# Editing a nanobody against a RimJ/RimL family N-acetyltransferase

An arginine near the end of a helix is the landmark of this site, with a long aliphatic stem, a charged tip and a backbone within the binder's reach. It belongs to a bacterial RimJ/RimL family protein N-acetyltransferase, and the binder is a 113-residue nanobody (VHH). All structures and binding changes described here come from computation, not experiment.

Target sequence: MREIITDRLVIRKFTEHDGEDLYEYFSNPKVLEFEPYKPYSREKSYSEAKRRADDQRFLAVCLKNGKLIGNFYFAKEEFETWEVGYVFNDQYWGKGYATEGLLALMKYGFHELGVRRMIAMCDPQNPHSWKLLERVGMRREGTLLKNVYFFTDEDGNPIWKDTYEYGILKSEFQL

Starting nanobody: DVQLQASGGGSVQAGGSLRLSCVASQNLSDNTLLGWYRQVPGSQRERVALIFRSLTFYAGSVEGRFTISRDNAKNSIYLQMNNLKPEDSAVYYCRADGDDDYWGQGTQVTVSS

Here is the predicted structure of the unmutated complex.
């Protein structure tokens, strides 16, 4: 994968040196509200950056000065379908970085990687996420009721969550 | 609540040019995805051009002939359409999609051979 360069961003592979910037947002429970993770320690964040440096599915989203401010998950599945996910540092929310990065990744995937179809999953209770997906042209293809849990309640019972499924075809992007 | 007012449509001979304008009632944030779409009766509305900050995207059928731009001081989005073809005939809609999604009322473009 080549670097993707936008007006304000460089999207690249993770490196072992991304641990401190990753810690900044993976230690923040606000950032992880809709993610299947508990907040990371500094040690776990450094270990995770090292792991992601060897995993092509994770993309570092960086400012031009090199600061990591978020990431994409971008993984090839069967039938030339790719899944996209994203997590951004809350200090950089509301500034259009997610829209900018996702549009650039979609263009790169459809034009250069032979992506036929992209999909994304998000929580219906996270309107910023599904509004982003709709803004960039993805269609809600389904609502999965109570299909997953990430955590249990005080009694050990699953806290079941719904999921929105989004998709877009290369022929629908056409940009 | 944002209102978008599209204008600049009209009739033109093939090979001609038109410039579409879309004026917003409020300031358009740099964090808003702006665009032009078009629709022929009986067909789905299709994306023509998008702009997000300095990033521009064009449908393959218009690339090299159309240019999208914005003027923040005038709260305006433009579509310069050069070398127009009969297949470009449609109603053109501007769109502003940020925290909320707004559409203009449309402006008719008719290109005669």
């Amino acid at each position: 994968m080549r670097e993707i360069i936008t007006d304000r961003l460089v999207i690249r592979k993770f490196t072992e040196h991304d641990g401190e910037d990753l810690y900044e947002y993976f230690s923040n429970p606000k950032v992880l509200e809709f993610e299947p993770y508990k907040p990371y320690s500094r040690e776990k964040s450094y270990s995770e950056a090292k792991r992601r440096a060897d995993d092509q599915r994770f993309l570092a989203v960086c400012l031009k000065n090199g600061k990591l401010i978020g990431n994409f998950y971008f993984a090839k599945e069967e039938f030339e379908t790719w899944e996209v996910g994203y997590v951004f540092n809350d200090q950089y929310w509301g500034k259009g970085y997610a829209t900018e990065g996702l549009l650039a990744l979609m263009k790169y995937g459809f034009h250069e990687l032979g992506v036929r179809r992209m999909i994304a999953m998000c929580d219906p209770q996270n309107p910023h996420s599904w509004k982003l997906l709709e803004r960039v042209g993805m269609r809600r293809e389904g609502t999965l009721l109570k299909n997953v849990y990430f955590f249990t309640d005080e009694d050990g019972n699953p806290i079941w969550k719904d999921t929105y499924e989004y998709g877009i075809l290369k022929s629908e992007f056409q940009l | 609540d944002v209102q978008l007012q599209a204008s600049g449509g009209g009739s033109v001979q093939a090979g001609g040019s038109l410039r579409l304008s879309c004026v917003a009632s409020q300031n358009l944030s740099d964090n808003t995805l702006l665009g032009w779409y078009r629709q022929v009766p009986g067909s789905q509305r299709e994306r023509v051009a998008l702009i997000f900050r300095s990033l521009t995207f064009y449908a393959g059928s218009v690339e090299g002939r159309f240019t999208i731009s914005r003027d923040n001081a005038k709260n305006s989005i433009y579509l310069q359409m050069n070398n127009l073809k009969p297949e470009d005939s449609a109603v053109y809609y501007c769109r502003a999609d940020g925290d909320d999604d707004y559409w203009g009322q449309g402006t008719q473009v008719t290109v005669s051979s």

Positions are counted sequentially along each chain, not by an antibody numbering scheme.

The arginine is target R135, and at the start it meets the nanobody's CDR1 and CDR3. CDR2 lies against the target's D7 and R8 loop and the helix carrying T99, E100, L103 and K107. The nanobody's framework residue R47 reaches toward the target's C-terminus, which ends at L175.

Each round edits the reference, meaning the best design so far, and is judged against it. The starting nanobody is the first reference.

## Round 1: D to E at position 97

With D to E at position 97 in CDR3, predicted affinity decreases. D97 rests against target R135, forms a salt bridge with it and hydrogen-bonds to it through its own backbone. E97 keeps only the packing, and the nanobody's R47 also loses its hydrogen bonds to the backbone of target E172 and F173. The charge is unchanged, so the extra methylene is the likely problem. The edit is dropped.

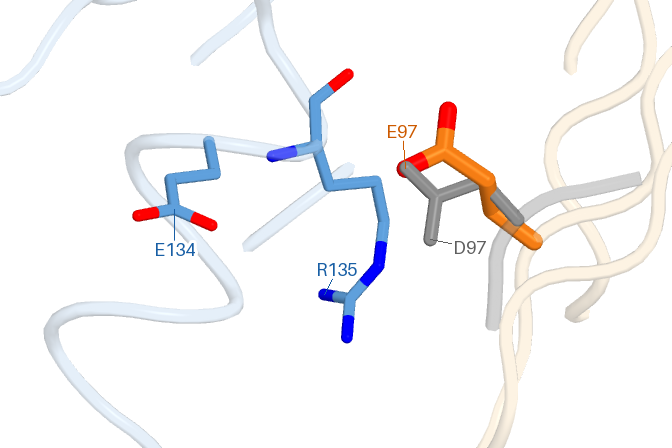
D to E at position 97 beside target E134 and R135, with the old side chain in gray, the new one in orange and target residues in blue. In every panel, a dashed line is a polar contact in that particular model; some don't hold up in repeat predictions, and the text doesn't count them.

## Round 2: S to H at position 54

S to H at position 54 in CDR2 ranks far worse. The small hydroxyl of S54 hydrogen-bonds to target D7, whereas the histidine variant yields no reliable binding pose. An imidazole can also donate a hydrogen bond, but it is probably too bulky to do so from the same spot. S54 stays.

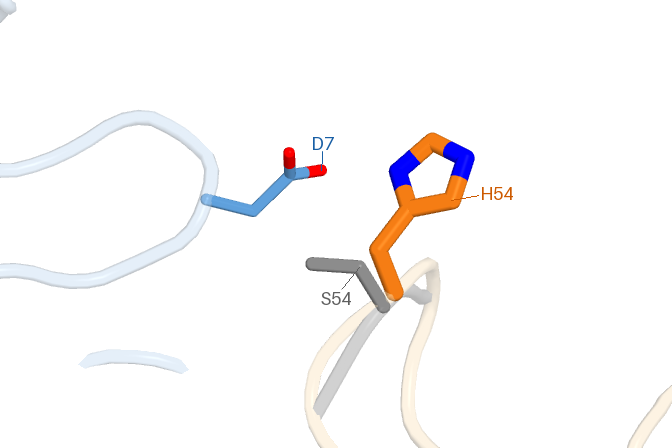
S to H at position 54, shown with target D7.

## Round 3: N to G at position 31

Computed binding goes down sharply after N to G at position 31 in CDR1. N31 hydrogen-bonds to the backbone of target G94 and lies against K95 and G96. With glycine, the nanobody cannot be placed with confidence. Removing the side chain takes away a polar link to this target loop and may also loosen CDR1. The reference is unchanged.

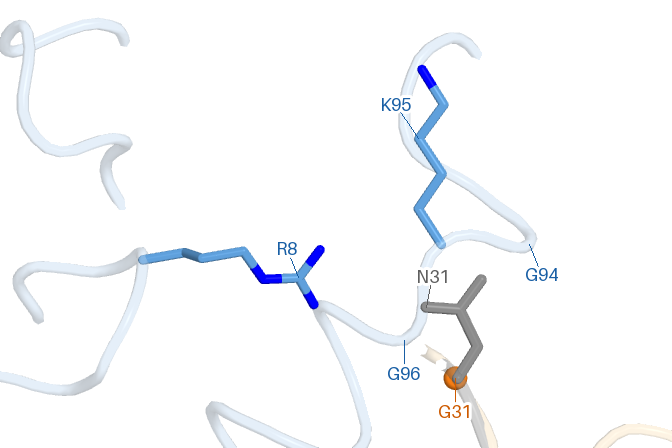
N to G at position 31, with the target's G94, K95 and G96 loop and R8.

## Round 4: D to T at position 99

D to T at position 99 in CDR3 is predicted to bind much more weakly. The nanobody's D99 hydrogen-bonds to target K131 through its backbone, and the variant has no dependable pose. Threonine could in principle make the same bond, so the contact does not explain the result. Its branched side chain may change the shape of CDR3, or the negative charge may matter near this basic patch. D99 is kept.

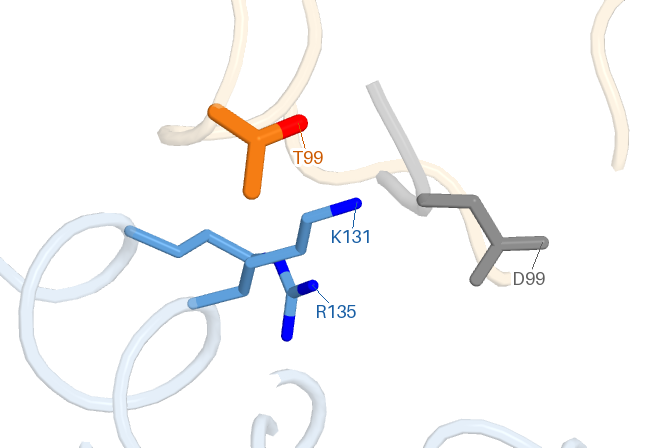
D to T at position 99, with the variant laid onto the reference pose beside target K131 and R135.

## Round 5: L to D at position 55

With L to D at position 55 in CDR2, predicted affinity increases. L55 only grazes target T6 and E100. D55 sits against T6 and D7 and hydrogen-bonds to the D7 backbone. Elsewhere, the nanobody's R47 gains a backbone hydrogen bond to target Q174 and loses its bond to E172.

A short polar side chain seems to suit the loop's exposed backbone better than leucine does, enough to offset the like charge of nearby target E100. The D55 design becomes the reference.

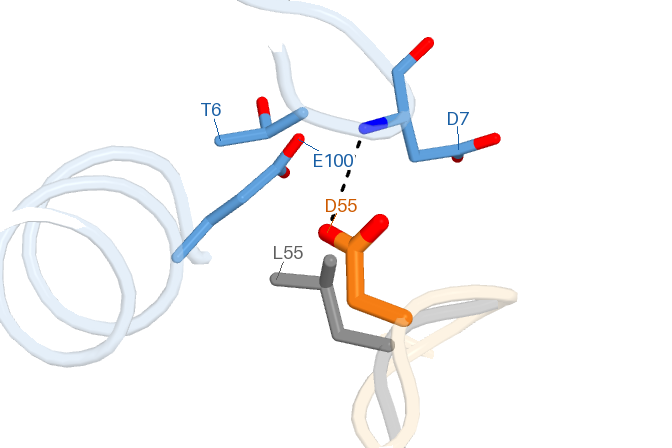
L to D at position 55 among target T6, D7 and E100.

## Round 6: G to K at position 98

G to K at position 98 in CDR3 leaves predicted binding about the same. Both residues hydrogen-bond to target R135 through their backbone, and the lysine side chain adds no contact. The nanobody's D100 picks up a salt bridge with target K131, without a clear net benefit. The position appears to have room for a side chain, but the reference keeps G98.

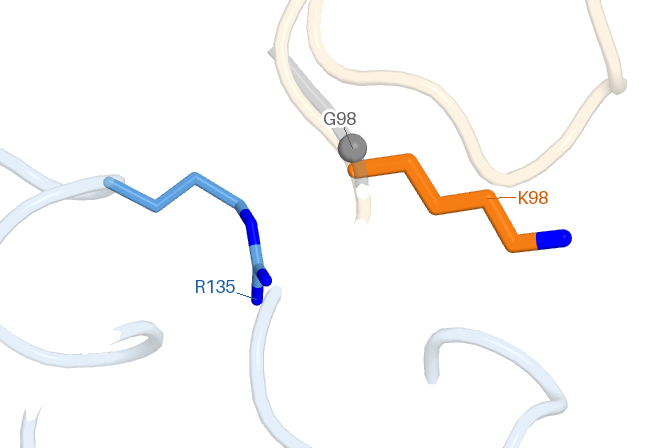
G to K at position 98 next to target R135.

## Round 7: R to Y at position 53

Predicted binding is far weaker with R to Y at position 53 in CDR2. In the current reference, R53 forms a salt bridge with target D7 and lies along target R8 despite their shared charge. Tyrosine would relieve that repulsion, but it cannot form the salt bridge, and no convincing pose emerges. The attraction to D7 seems to matter more. R53 stays.

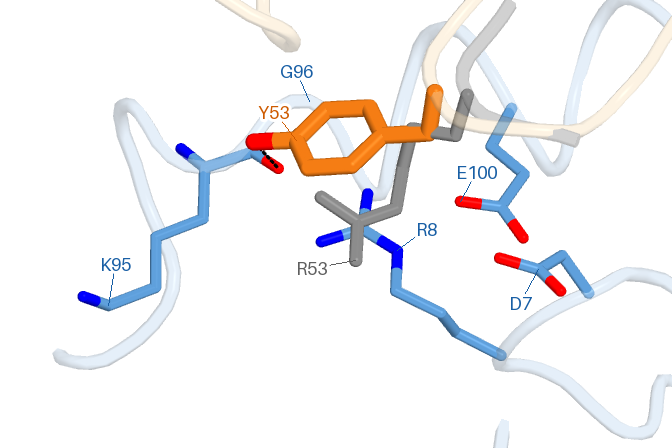
R to Y at position 53, with target D7, R8 and E100 among the residues drawn.

## Round 8: D to N at position 55

D to N at position 55 in CDR2 ranks worse. N55 keeps the hydrogen bond to the backbone of target D7 and replaces the like-charge approach to E100 with a hydrogen bond. However, it no longer rests on T6, and the neighboring nanobody residue R53 loses its salt bridge with D7.

One reading is that the charge of D55 helps hold R53 in position, which neither leucine nor asparagine would do. Removing an apparent repulsion can cost more than it gains, and D55 is retained.

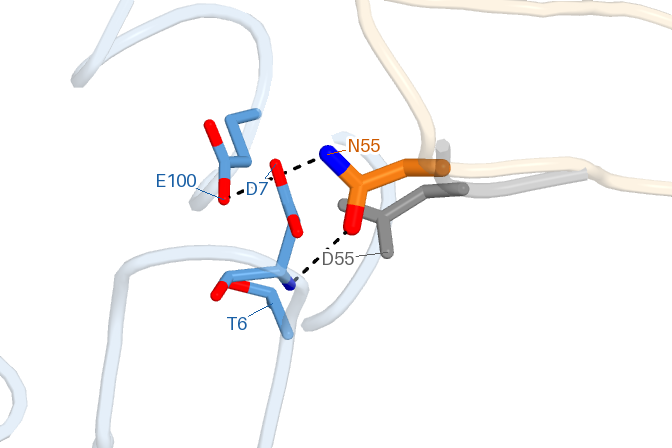
D to N at position 55, shown with target T6, D7 and E100.

## Round 9: R to N at position 53

After R to N at position 53 in CDR2, predicted affinity decreases greatly, and the pose becomes uncertain. Asparagine is polar but short and neutral, so it can plausibly replace neither the arginine's salt bridge with target D7 nor its long contact with R8. The edit is set aside.

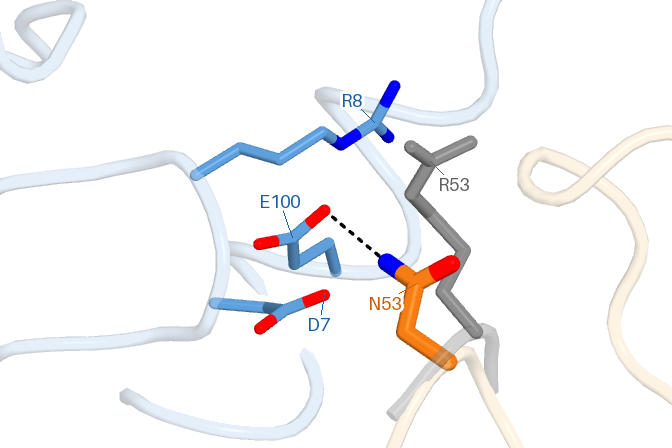
R to N at position 53 near target D7, R8 and E100.

## Round 10: R to Q at position 53

R to Q at position 53 in CDR2 sends computed binding steeply down. Glutamine has more of arginine's reach toward target D7 and R8 than asparagine has, yet it gives no trustworthy pose either. Length and hydrogen-bonding ability seem insufficient without the positive charge. The reference stands.

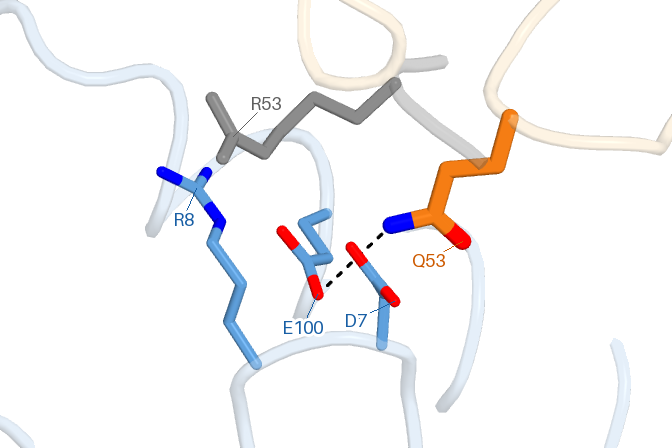
R to Q at position 53, drawn with target D7, R8 and E100.

## Round 11: F to T at position 52

The nanobody is predicted to bind far more weakly with F to T at position 52 in CDR2. F52 covers target G96, T99 and E100, where a loop runs into a helix. The threonine variant finds no settled placement. A short, partly polar side chain probably leaves too much of that surface uncovered. The edit is not kept.

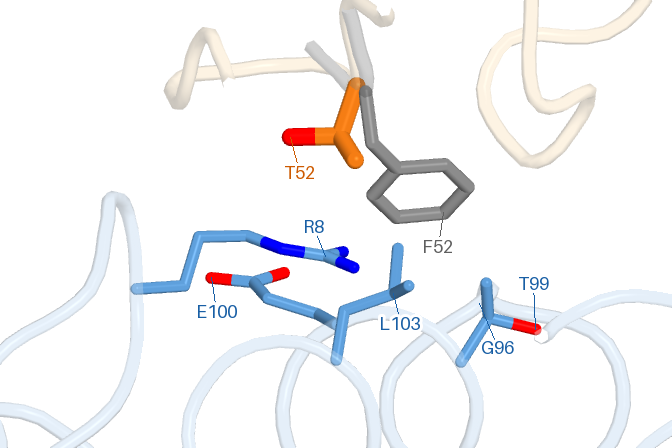
F to T at position 52, with the variant laid onto the reference pose near target G96, T99, E100 and L103.

## Round 12: R to W at position 53

R to W at position 53 in CDR2 ranks much worse. Tryptophan offers a broad face that might stack on target R8, but it has no charge for D7, and the complex is not reliably modelled. Aromatic and amide replacements share the loss of positive charge, making that the simplest explanation for their results. R53 remains.

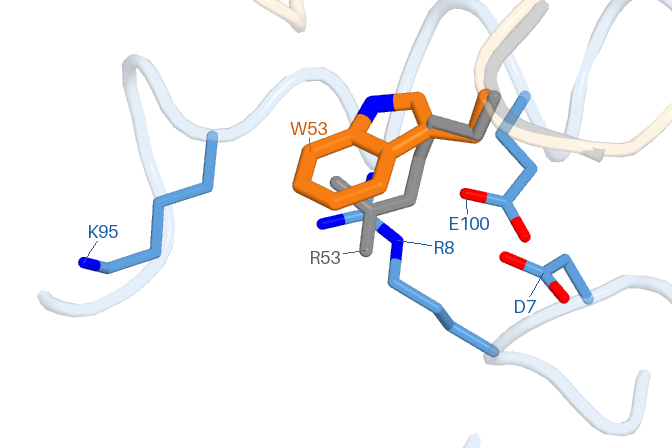
R to W at position 53 with target D7, R8, K95 and E100.

## Round 13: L to F at position 50

Predicted affinity is essentially unchanged by L to F at position 50 in CDR2. L50 touches target L175, whereas F50 holds no consistent target contact, and the pose shifts.

The nanobody's N31 moves its hydrogen bond from the backbone of target G94 to that of K95, and R47 moves one from V136 to R135. F52 takes up contact with target L103 as L33 loses it. These exchanges appear to cancel out, and the reference keeps L50.

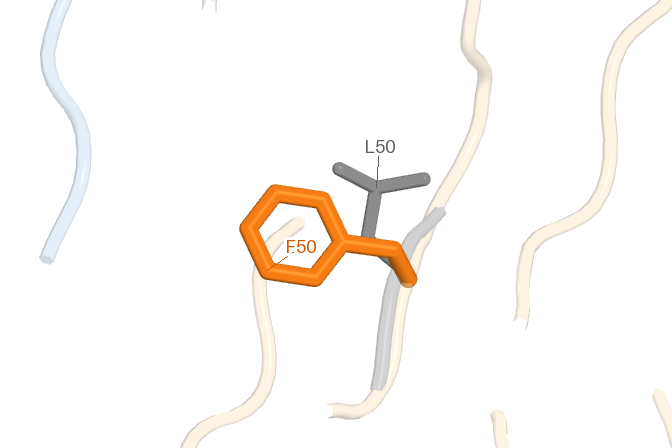
L to F at position 50, with the old binder laid onto the new pose and no target residue close enough to be drawn.

## Round 14: N to S at position 31

N to S at position 31 in CDR1 ranks about level with the reference. S31 hydrogen-bonds to the backbone of target K95 and G96, replacing asparagine's bond to G94. The nanobody's R47 gains contact with target F173 and loses its bond to Q174. Alongside the glycine result, this suggests that the position needs a small polar side chain able to bond somewhere on the loop. N31 is carried forward.

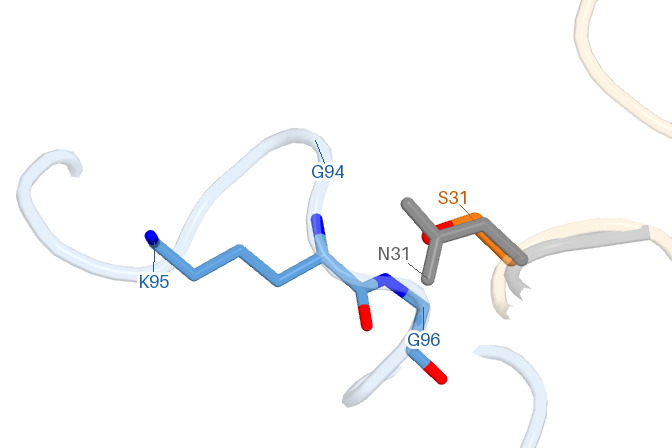
N to S at position 31 against target G94, K95 and G96.

## Round 15: L to N at position 33

With L to N at position 33 in CDR1, predicted binding is much weaker. L33 nestles against target L103 and R135, and the asparagine variant has no well-defined pose. Although similar in size, an amide is probably a poor partner for a leucine and an arginine's aliphatic stem, since it would shed water without gaining good hydrogen bonds. L33 stays.

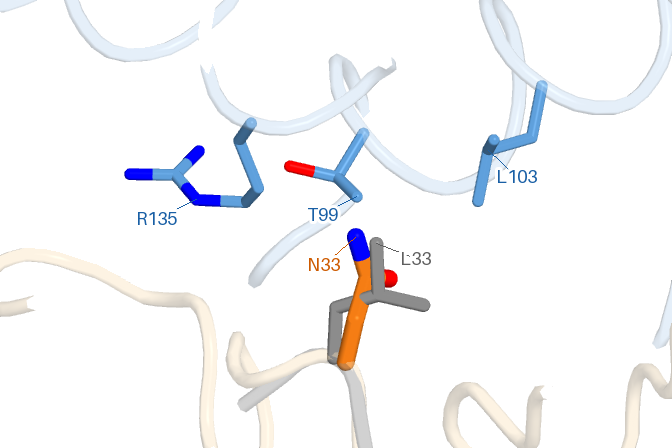
L to N at position 33, with the variant laid onto the reference pose beside target T99, L103 and R135.

## Round 16: F to V at position 57

Computed binding goes down by a large margin with F to V at position 57 in CDR2. The F57 ring spans target L103, K107 and L175, joining the helix to the C-terminus. With valine, no credible pose is found. Valine is still hydrophobic, so lost reach and surface area are the likely causes. F57 is retained.

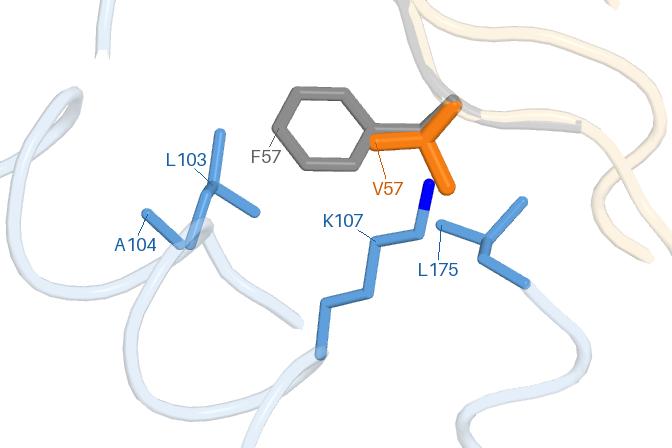
F to V at position 57, with the variant laid onto the reference pose near target L103, A104, K107 and L175.

## Round 17: D to A at position 97

D to A at position 97 in CDR3 is predicted to bind more tightly. In this reference, D97 merely rests against target R135, without the salt bridge seen at the start. A97 preserves that packing. The nanobody's R95 gains a hydrogen bond to the R135 backbone, and R47 gains contact with target F173.

A carboxylate that is no longer paired may be a burden, and removing it may free R95 to face the target. Together with the glutamate result, this points to a preference for a small side chain. The A97 design becomes the reference.

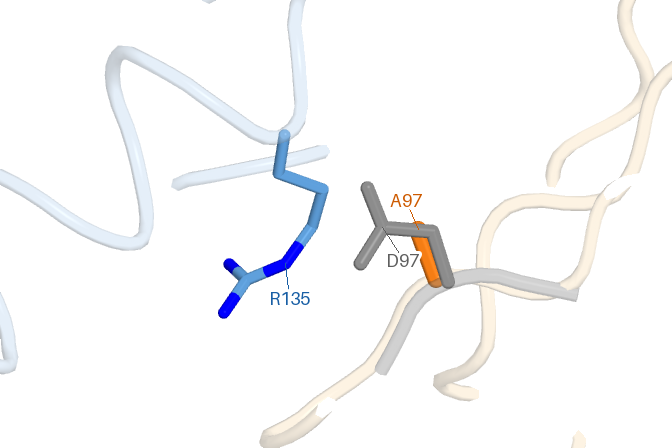
D to A at position 97 beside target R135.

## Round 18: F to L at position 52

Predicted binding is stronger with F to L at position 52 in CDR2. L52 keeps phenylalanine's contacts with target T99 and E100 but gives up G96. The nanobody's N31 also leaves G96 and gains a hydrogen bond to the backbone of target K95.

Leucine seems to supply the nonpolar cover that threonine lacks, while letting CDR1 settle differently than the rigid ring does. The L52 design becomes the reference.

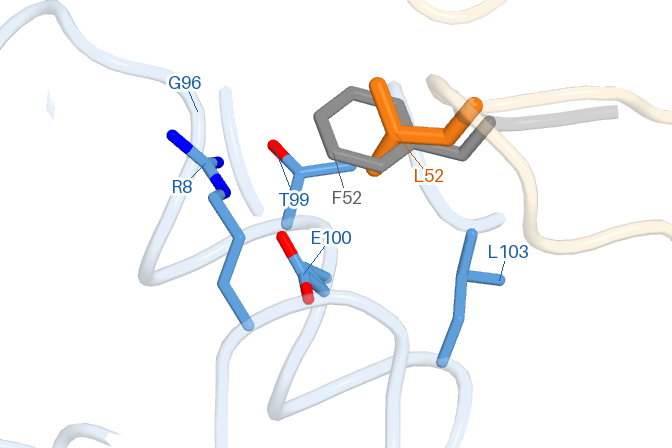
F to L at position 52, with target G96, T99, E100 and L103 among the residues drawn.

## The best design

The best design carries L to D at position 55, D to A at position 97 and F to L at position 52. It ranks far better than the starting nanobody, and its interface is predicted with confidence.

Final nanobody: DVQLQASGGGSVQAGGSLRLSCVASQNLSDNTLLGWYRQVPGSQRERVALILRSDTFYAGSVEGRFTISRDNAKNSIYLQMNNLKPEDSAVYYCRAAGDDDYWGQGTQVTVSS

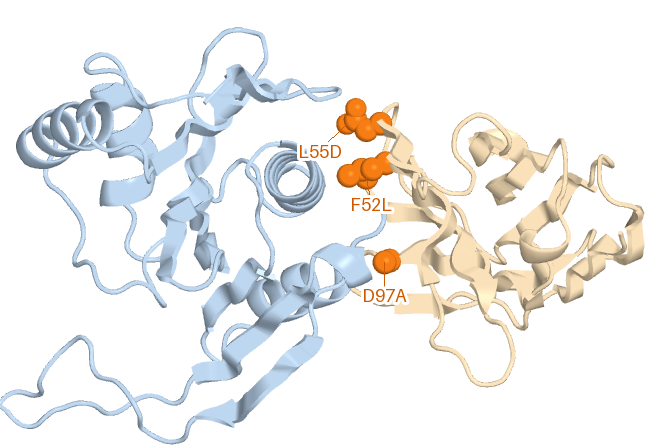
The whole final complex, with the target in pale blue, the binder in pale orange and the side chains that differ from the start as orange spheres.

## What this target wants from a binder

The predictions favor a nonpolar center over target T99, E100, L103, K107 and L175. On the nanobody, that means leucine at 33, a large ring at 57 and leucine in preference to phenylalanine at 52. Polar replacements at 33 or 52 and a smaller side chain at 57 are predicted to be very costly. Position 50 tolerates leucine or phenylalanine.

At the target's D7 loop, the predictions favor a precise polar group of nanobody residues: R53 for the salt bridge, S54 for a short hydrogen bond and D55 for the backbone. Avoid neutralizing 53 or 55, even to relieve a nearby like charge, and avoid bulk at 54. Nanobody position 31 needs a small hydrogen-bonding side chain, asparagine or serine rather than glycine, for the target's G94 to G96 loop.

Around target R135, the models favor close packing and backbone hydrogen bonds over an acidic partner at nanobody position 97, where alanine does best. Position 98 accepts glycine or lysine, while D99 is best left in place. The nanobody's R47 and R95, neither of them edited, complete the predicted interface by bonding to the target's backbone at V136, F173 and R135.